# Mutating a minibinder against a YCII-related domain

Our target was a YCII-related domain-containing protein from Eubacterium, possibly a single domain of it: MHAQNFYGTGPGIIGRRRAYRVKAECFLDMGFFARSDEEAEDLFNEFSDSVESRYPGIVLELKSIREED

Our starting design was a minibinder of 93 residues: SPPSLLLYNMTIIHLKHVPAESFEEALKLVRRAVEEALPGIDVVIKVEPEKNTIYVFIRNKEGKLSAEEMFELSVRFRDRVNELIKEAEKRNQ

The two are predicted to dock like this:
């Protein structure tokens, strides 16, 4: 095999690797009713714990929290 | 008087890695998973190839879906992605 087999043309070049682990980040917009930021965060933690119990391989990350008005 | 009950919007993510031979191949796989698993759902796909990242936003059109329903949609999407990865691996062997 020659390094020059990498002329930048043909797919399936033997030196090709699965070097790409592309991240697919799935964002969910969820609404919670709460009386404070602290209560809202507690509700998320309860939801997250429930999810983790049912799907051990899933970890939810809270990216942002804001009061809708 | 007691504090009012307010609506809070939370943006929550969970991550899925997609093995692929190119970013474009991963994007095609993700788009297909959205089309097949999430028909009629308000989904926006954005990309940052320089960060090797595809963003899939499952939006809650008109606020009609519960948090559990939104999460279940994300699982349906994740499962379809996993199926398509396995399908692609079989073709390459």
């Amino acid at each position: 095999m020659h390094a020059q087999n990498f002329y930048g043309t043909g797919p399936g070049i033997i030196g090709r690797r699965r070097a790409y682990r592309v991240k697919a980040e799935c964002f969910l917009d969820m609404g919670f009713f709460a009386r404070s930021d602290e209560e809202a965060e507690d509700l998320f933690n309860e939801f997250s714990d429930s999810v983790e119990s049912r799907y051990p391989g899933i970890v939810l990350e809270l990216k942002s929290i804001r009061e809708e008005d | 008087s007691p504090p009012s009950l307010l609506l809070y919007n939370m943006t929550i993510i969970h991550l899925k890695h997609v093995p692929a031979e190119s970013f474009e191949e991963a994007l095609k796989l993700v788009r297909r998973a959205v089309e097949e698993a999430l028909p009629g759902i308000d989904v926006v796909i954005k990309v940052e190839p320089e960060k090797n990242t595809i963003y899939v936003f499952i939006r809650n059109k008109e606020g009609k879906l519960s948090a559990e329903e939104m999460f279940e949609l994300s699982v349906r999407f994740r499962d379809r992605v996993n199926e398509l990865i396995k399908e692609a691996e079989k073709r390459n062997q």

Let's begin with the site, which consisted mostly of target strands, with helix residues such as A40, F44 and F47 alongside. The binder's long first strand ran across it. Its third strand formed backbone hydrogen bonds with target K23, E25 and F27, and its second helix set F71 against target F47, V51 and Y55.

Every structure and outcome here was predicted, with no affinity measurement behind it. A script chose the mutations, and each mutant was compared with the best design up to that point, the working design.

## A20V and F57Y

In the binder's first strand, A20 grazed target R18 and Y20; in its third, F57 rested on target F27. They became valine and tyrosine. The calculation strongly disfavored the pair, and the starting design stayed.

No reliable pose emerged. A branched side chain at 20 or an added hydroxyl at 57 might have fitted badly, but we cannot separate the two.

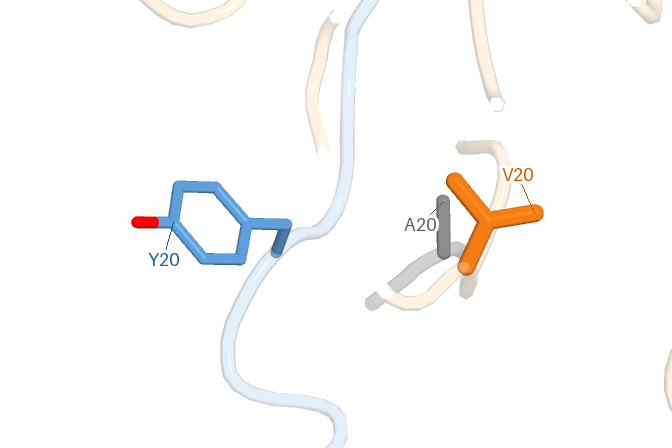
A20V overlaid on the earlier pose near target Y20, with the old side chain gray, the new one orange and the target blue. Dashes in these pictures mark polar contacts in a single prediction; the discussion ignores those that don't recur across predictions.

## Y8S

Binder Y8, in the first strand, lay against target A40 and I65. Serine in its place was disfavored by the calculation.

The mutant could not be placed with confidence. Serine kept a hydroxyl but had neither the ring nor its reach, so it probably left a gap between the target's helix and strand.

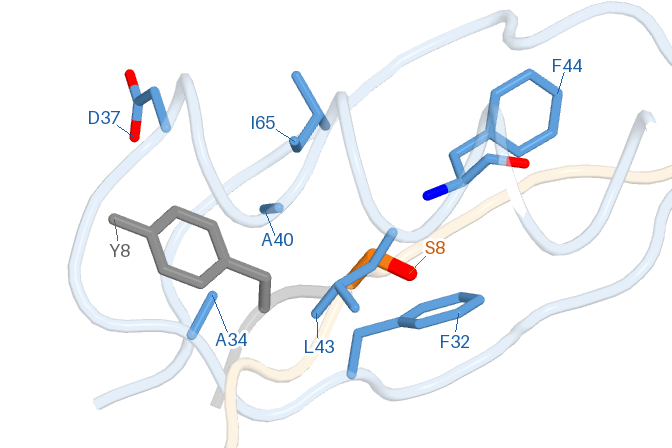
Y8S overlaid on the earlier pose, with target F32, A40, F44 and I65.

## Y8W and I54R

Here the same tyrosine became tryptophan, while binder I54, whose third-strand backbone bonded to target K23, became arginine. This mutant was heavily disfavored.

Again there was no dependable complex to inspect. Tryptophan may have been the wrong shape for the tyrosine's space, or a charge at 54 may have disturbed the third strand.

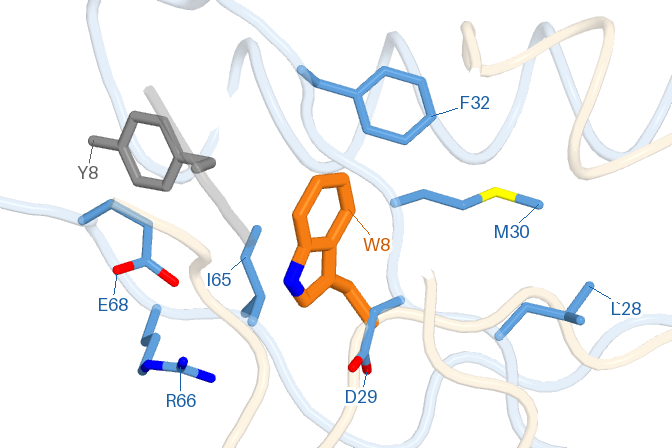
Y8W with target M30, F32, I65 and R66.

## A20D and V75I

Aspartate replaced binder A20, at the edge of target R18 and Y20, and isoleucine replaced second-helix V75, which touched target Y55. The calculation disfavored the result by a wide margin.

You might have expected aspartate to suit a nearby arginine, but no trustworthy pose supported that idea, and neither mutation could be singled out.

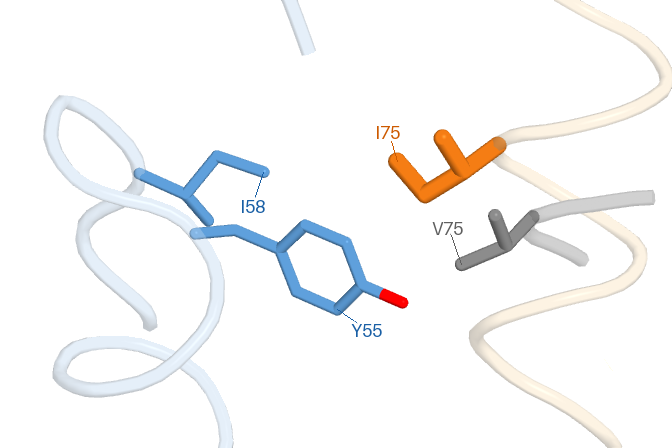
V75I beside target Y55 and I58.

## P19E

Binder P19 sat in the first strand without any lasting target contact. Its mutation to glutamate was favored by the calculation, and this mutant became the working design.

E19 made a backbone hydrogen bond to target R17. Proline lacks an amide hydrogen and restricts the backbone, so removing it plausibly helped this end of the strand to pair. A negative charge may also have suited this arginine-rich stretch, although no salt bridge was identified.

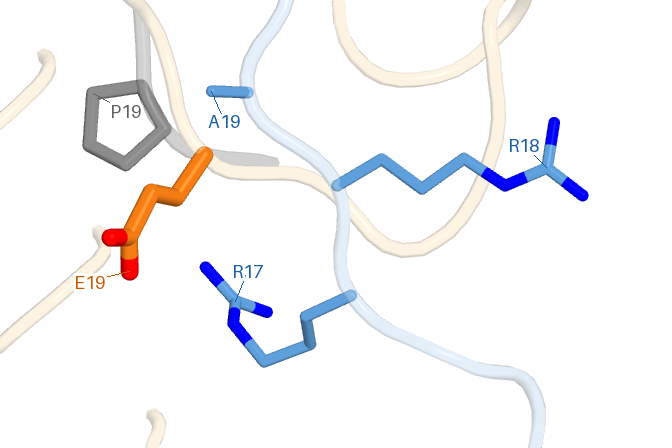
P19E with target R17, R18 and A19, the old binder overlaid on the new pose.

## P2W and I12M

Binder P2, in a loop, only brushed target R35. First-strand I12 paired with the backbone of target C26 and nestled among C26, L28, I58 and L60. With tryptophan and methionine in their places, the mutant was disfavored.

W2 still only brushed R35, while M12 lost the backbone bond and hydrophobic packing, merely skimming target E25, V59 and E61. Contacts from binder P3, S4 and L6 also disappeared. The loss at 12 looked a likely cause, though W2 may have contributed.

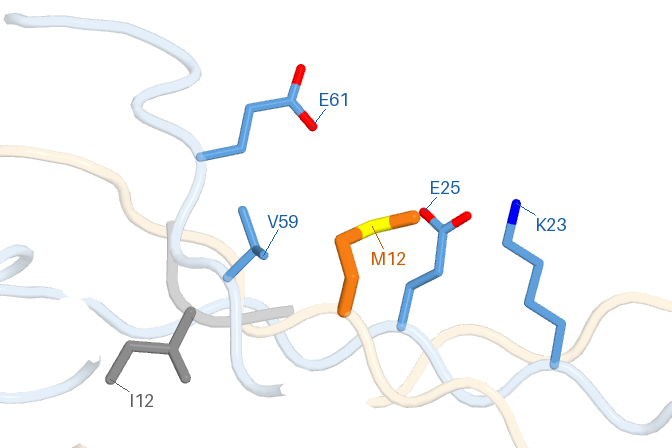
I12M with target K23, E25, V59 and E61, the old binder overlaid on the new pose.

## K16Y

Tyrosine next replaced binder K16, which shared a backbone hydrogen bond with target V22. The calculation disfavored it.

Y16 lay against target V22 and A24, but the backbone bond was gone and the binder sat differently. Perhaps accommodating the ring cost more in strand pairing than it returned in packing.

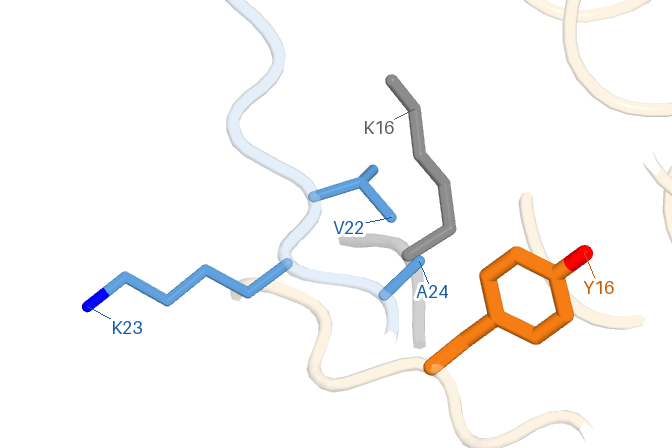
K16Y with target V22, K23 and A24, the old binder overlaid on the new pose.

## I12F

Now consider binder I12 alone, changed to phenylalanine amid target C26, L28, I58 and L60. This mutation was disfavored.

F12 kept those neighbors and the backbone bond, and the binder's second helix gained contacts. However, binder T11 lost target E25, and binder I13 lost target K23 and E61. The bulkier ring may have nudged the surrounding strand out of place.

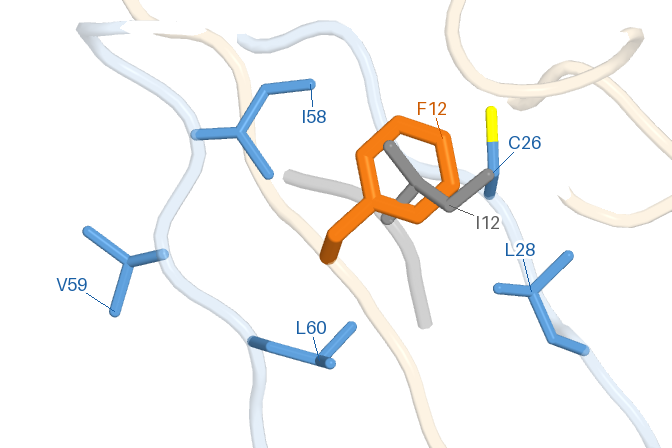
I12F among target C26, L28, I58 and L60.

## M10R

Binder M10, in the first strand, bonded to the backbone of target L28 and reached into L28, M30, F44 and F47. Arginine here was strongly disfavored by the calculation.

No convincing pose remained. Both side chains are long and flexible, but arginine is charged, and burying it among these nonpolar residues probably cost too much.

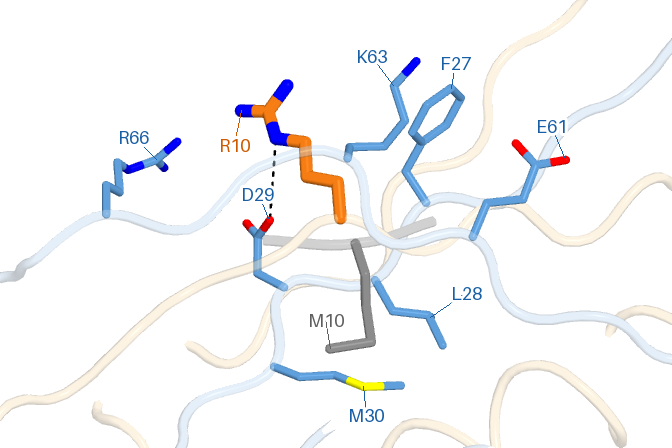
M10R with target L28, D29, M30 and E61.

## Y8N and V30M

In the working design, binder Y8 touched target F32, A40, F44, L62 and I65, and hydrogen-bonded to the backbones of M30 and A40. It became asparagine, while first-helix V30, resting on target V22, became methionine. The calculation came down heavily against this pair.

The complex was too uncertain to read. As with serine, a short polar residue probably could not fill the tyrosine's pocket, though V30M could have shared the blame.

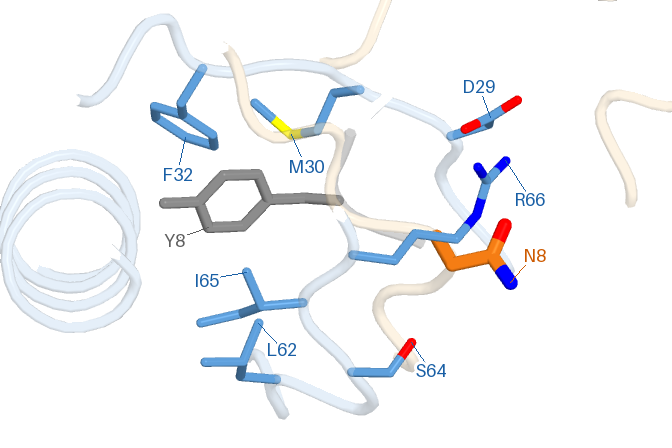
Y8N with target M30, F32, L62 and I65.

## L5P and A20D

Binder L5 lay on target G31, F33 and E68 and paired with the backbone of E68. At the strand's other end, binder A20 now paired with target R18 and touched Y20. Proline at 5 with aspartate at 20 was sharply disfavored.

No pose was credible. Proline cannot donate a backbone hydrogen bond and may have broken the strand pairing, but A20D had also appeared in an earlier disfavored pair.

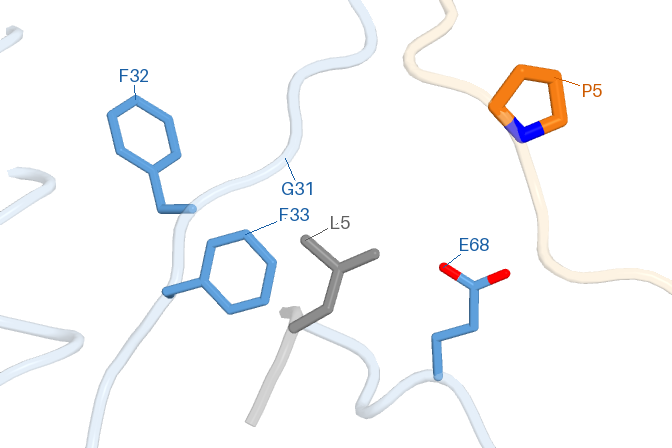
L5P overlaid on the earlier pose, with target G31, F33 and E68.

## L15F

Binder L15, in the first strand, leaned on target R21 and K23. With phenylalanine there, the calculation showed no real preference, and the working design kept leucine.

F15 touched the same residues. Their long, flexible side chains could presumably accommodate either hydrophobic partner.

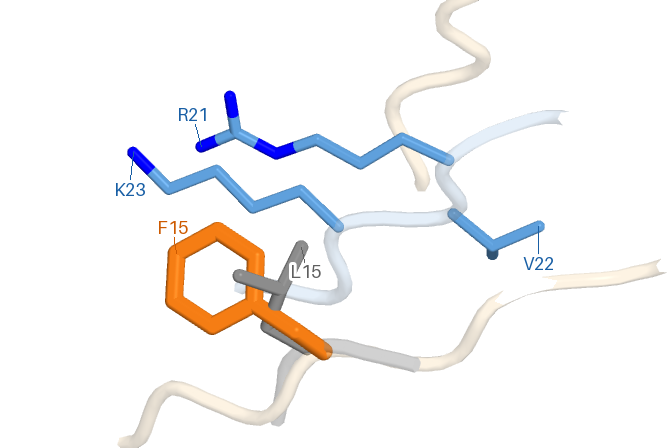
L15F beside target R21, V22 and K23.

## N9D and A20L

Binder N9 hydrogen-bonded to target D29 and paired with the backbones of K63 and S64. It became aspartate, while binder A20, beside target R18 and Y20, became leucine. Together they were strongly disfavored.

The binder found no reliable placement. Swapping an amide for a carboxylate could have turned the bond with D29 into repulsion, although the leucine's effect was not isolated.

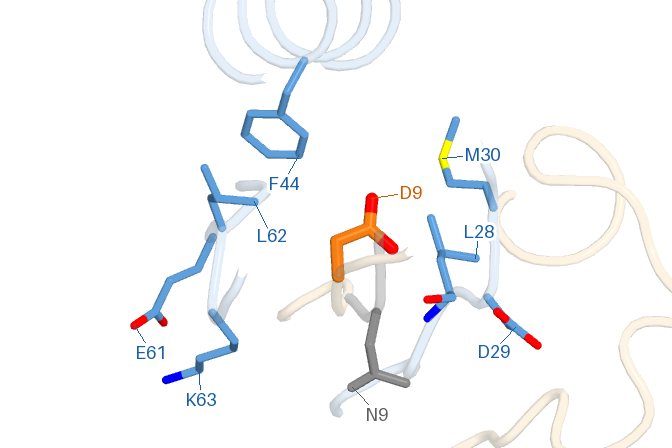
N9D with target D29, E61 and K63.

## H14W

Binder H14 held target A24 through a first-strand backbone hydrogen bond. The calculation favored tryptophan here, and it joined E19 in the working design.

W14 kept that bond and added packing against target V22, A24 and I58, though binder V56 lost touch with A24. The broad indole ring probably covered this hydrophobic patch more fully while leaving the strand paired.

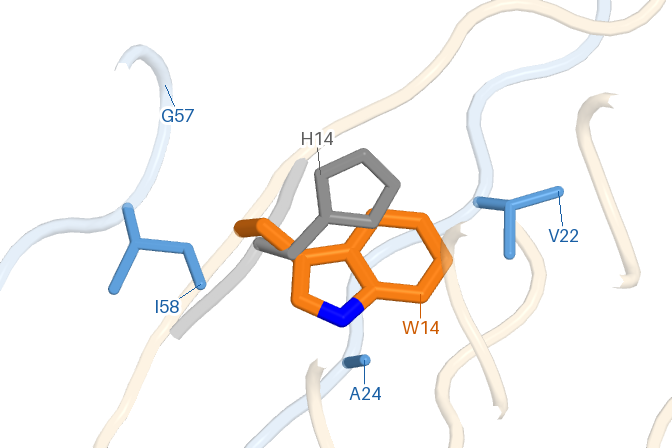
H14W with target V22, A24, G57 and I58.

## A20M

Binder A20, bonded to target R18 and touching Y20, was now mutated alone, to methionine. The mutant was neither favored nor disfavored, so alanine stayed.

M20 kept both contacts, while binder H17 lost target A19. The position evidently had room for a longer side chain, so size alone seemed unlikely to explain the earlier pairs. Branching, charge or the accompanying mutations remained possible causes.

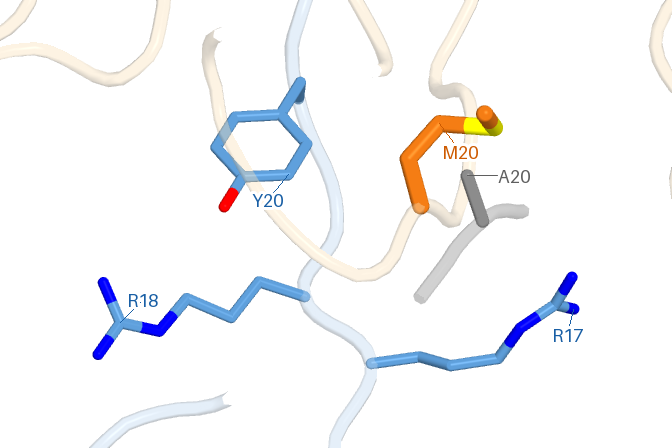
A20M beside target R17, R18 and Y20.

## K16R and E68D

Binder K16, paired with the backbone of target V22, became arginine. Binder E68, in the second helix and without a persistent target contact, became aspartate. The pair was favored by the calculation, and both entered the working design.

R16 kept the backbone bond, and D68 still had no lasting partner. Elsewhere, binder I13, W14 and V56 picked up target V59, G57 and A24, respectively, while W14 lost target V22 and binder I58 and R59 lost target F27. These mixed shifts did not explain the gain, and neither mutation could claim it alone.

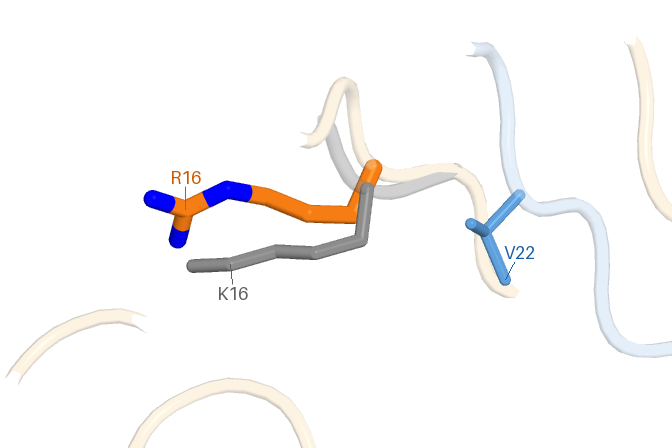
K16R beside target V22.

## S4G and V75I

Binder S4, early in the first strand, paired with the backbone of target A34 and hydrogen-bonded to target E67. It became glycine, while binder V75, on target Y55, became isoleucine. The calculation disfavored this mutant, leaving the working design unchanged.

G4 kept the backbone bond but lost E67, and I75 still touched Y55. Binder S1, P3 and L5 also lost contacts, despite gains elsewhere around target C26 and F27. Glycine may have loosened the strand's beginning, although V75I was never tested alone.

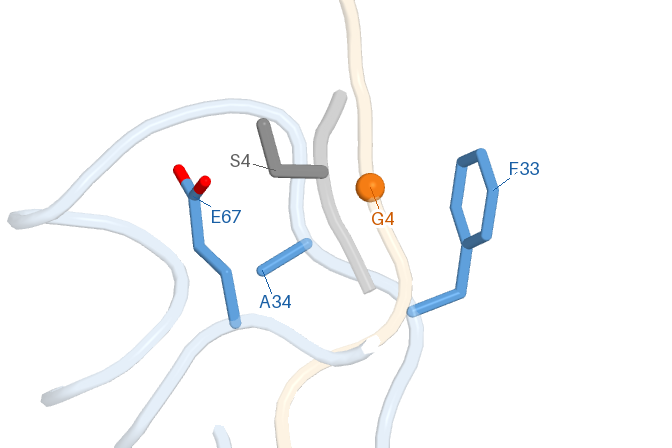
S4G with target F33, A34 and E67.

## P19E, H14W, K16R and E68D together

The best design carried these four mutations: SPPSLLLYNMTIIWLRHVEAESFEEALKLVRRAVEEALPGIDVVIKVEPEKNTIYVFIRNKEGKLSADEMFELSVRFRDRVNELIKEAEKRNQ

The calculation strongly favored it over the start, and its interface was predicted with confidence.

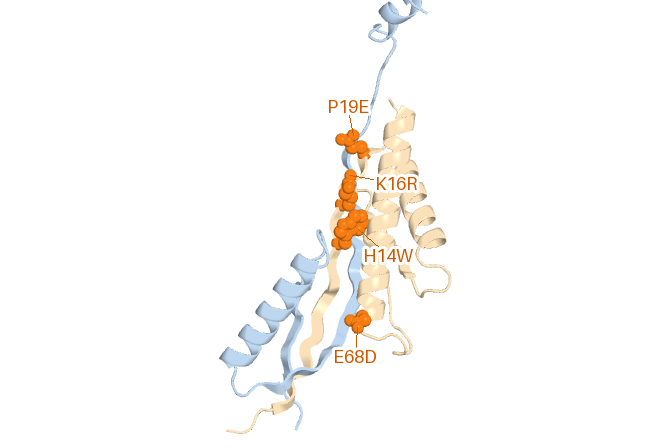
The final complex, with the target pale blue, the binder pale orange and the mutated side chains as orange spheres.

So what did this target want? The predictions favored a long binder strand paired with the target's backbone from about position 4 to 20, supported by the third strand and by helix residue F71 on a hydrophobic patch. Along that long strand, they favored tyrosine at 8 for packing and hydrogen bonding, nonpolar methionine at 10, compact isoleucine at 12 and broad tryptophan at 14. They preferred glutamate to proline at 19 and a basic residue to tyrosine at 16, with arginine favored alongside D68. Positions 15 and 20 tolerated phenylalanine and methionine without benefit.

The predictions argued against a small polar residue at 8, arginine at 10 and extra bulk at 12. Less certainly, since these came in pairs, they argued against glycine at 4, proline at 5 and an acid at 9 facing target D29.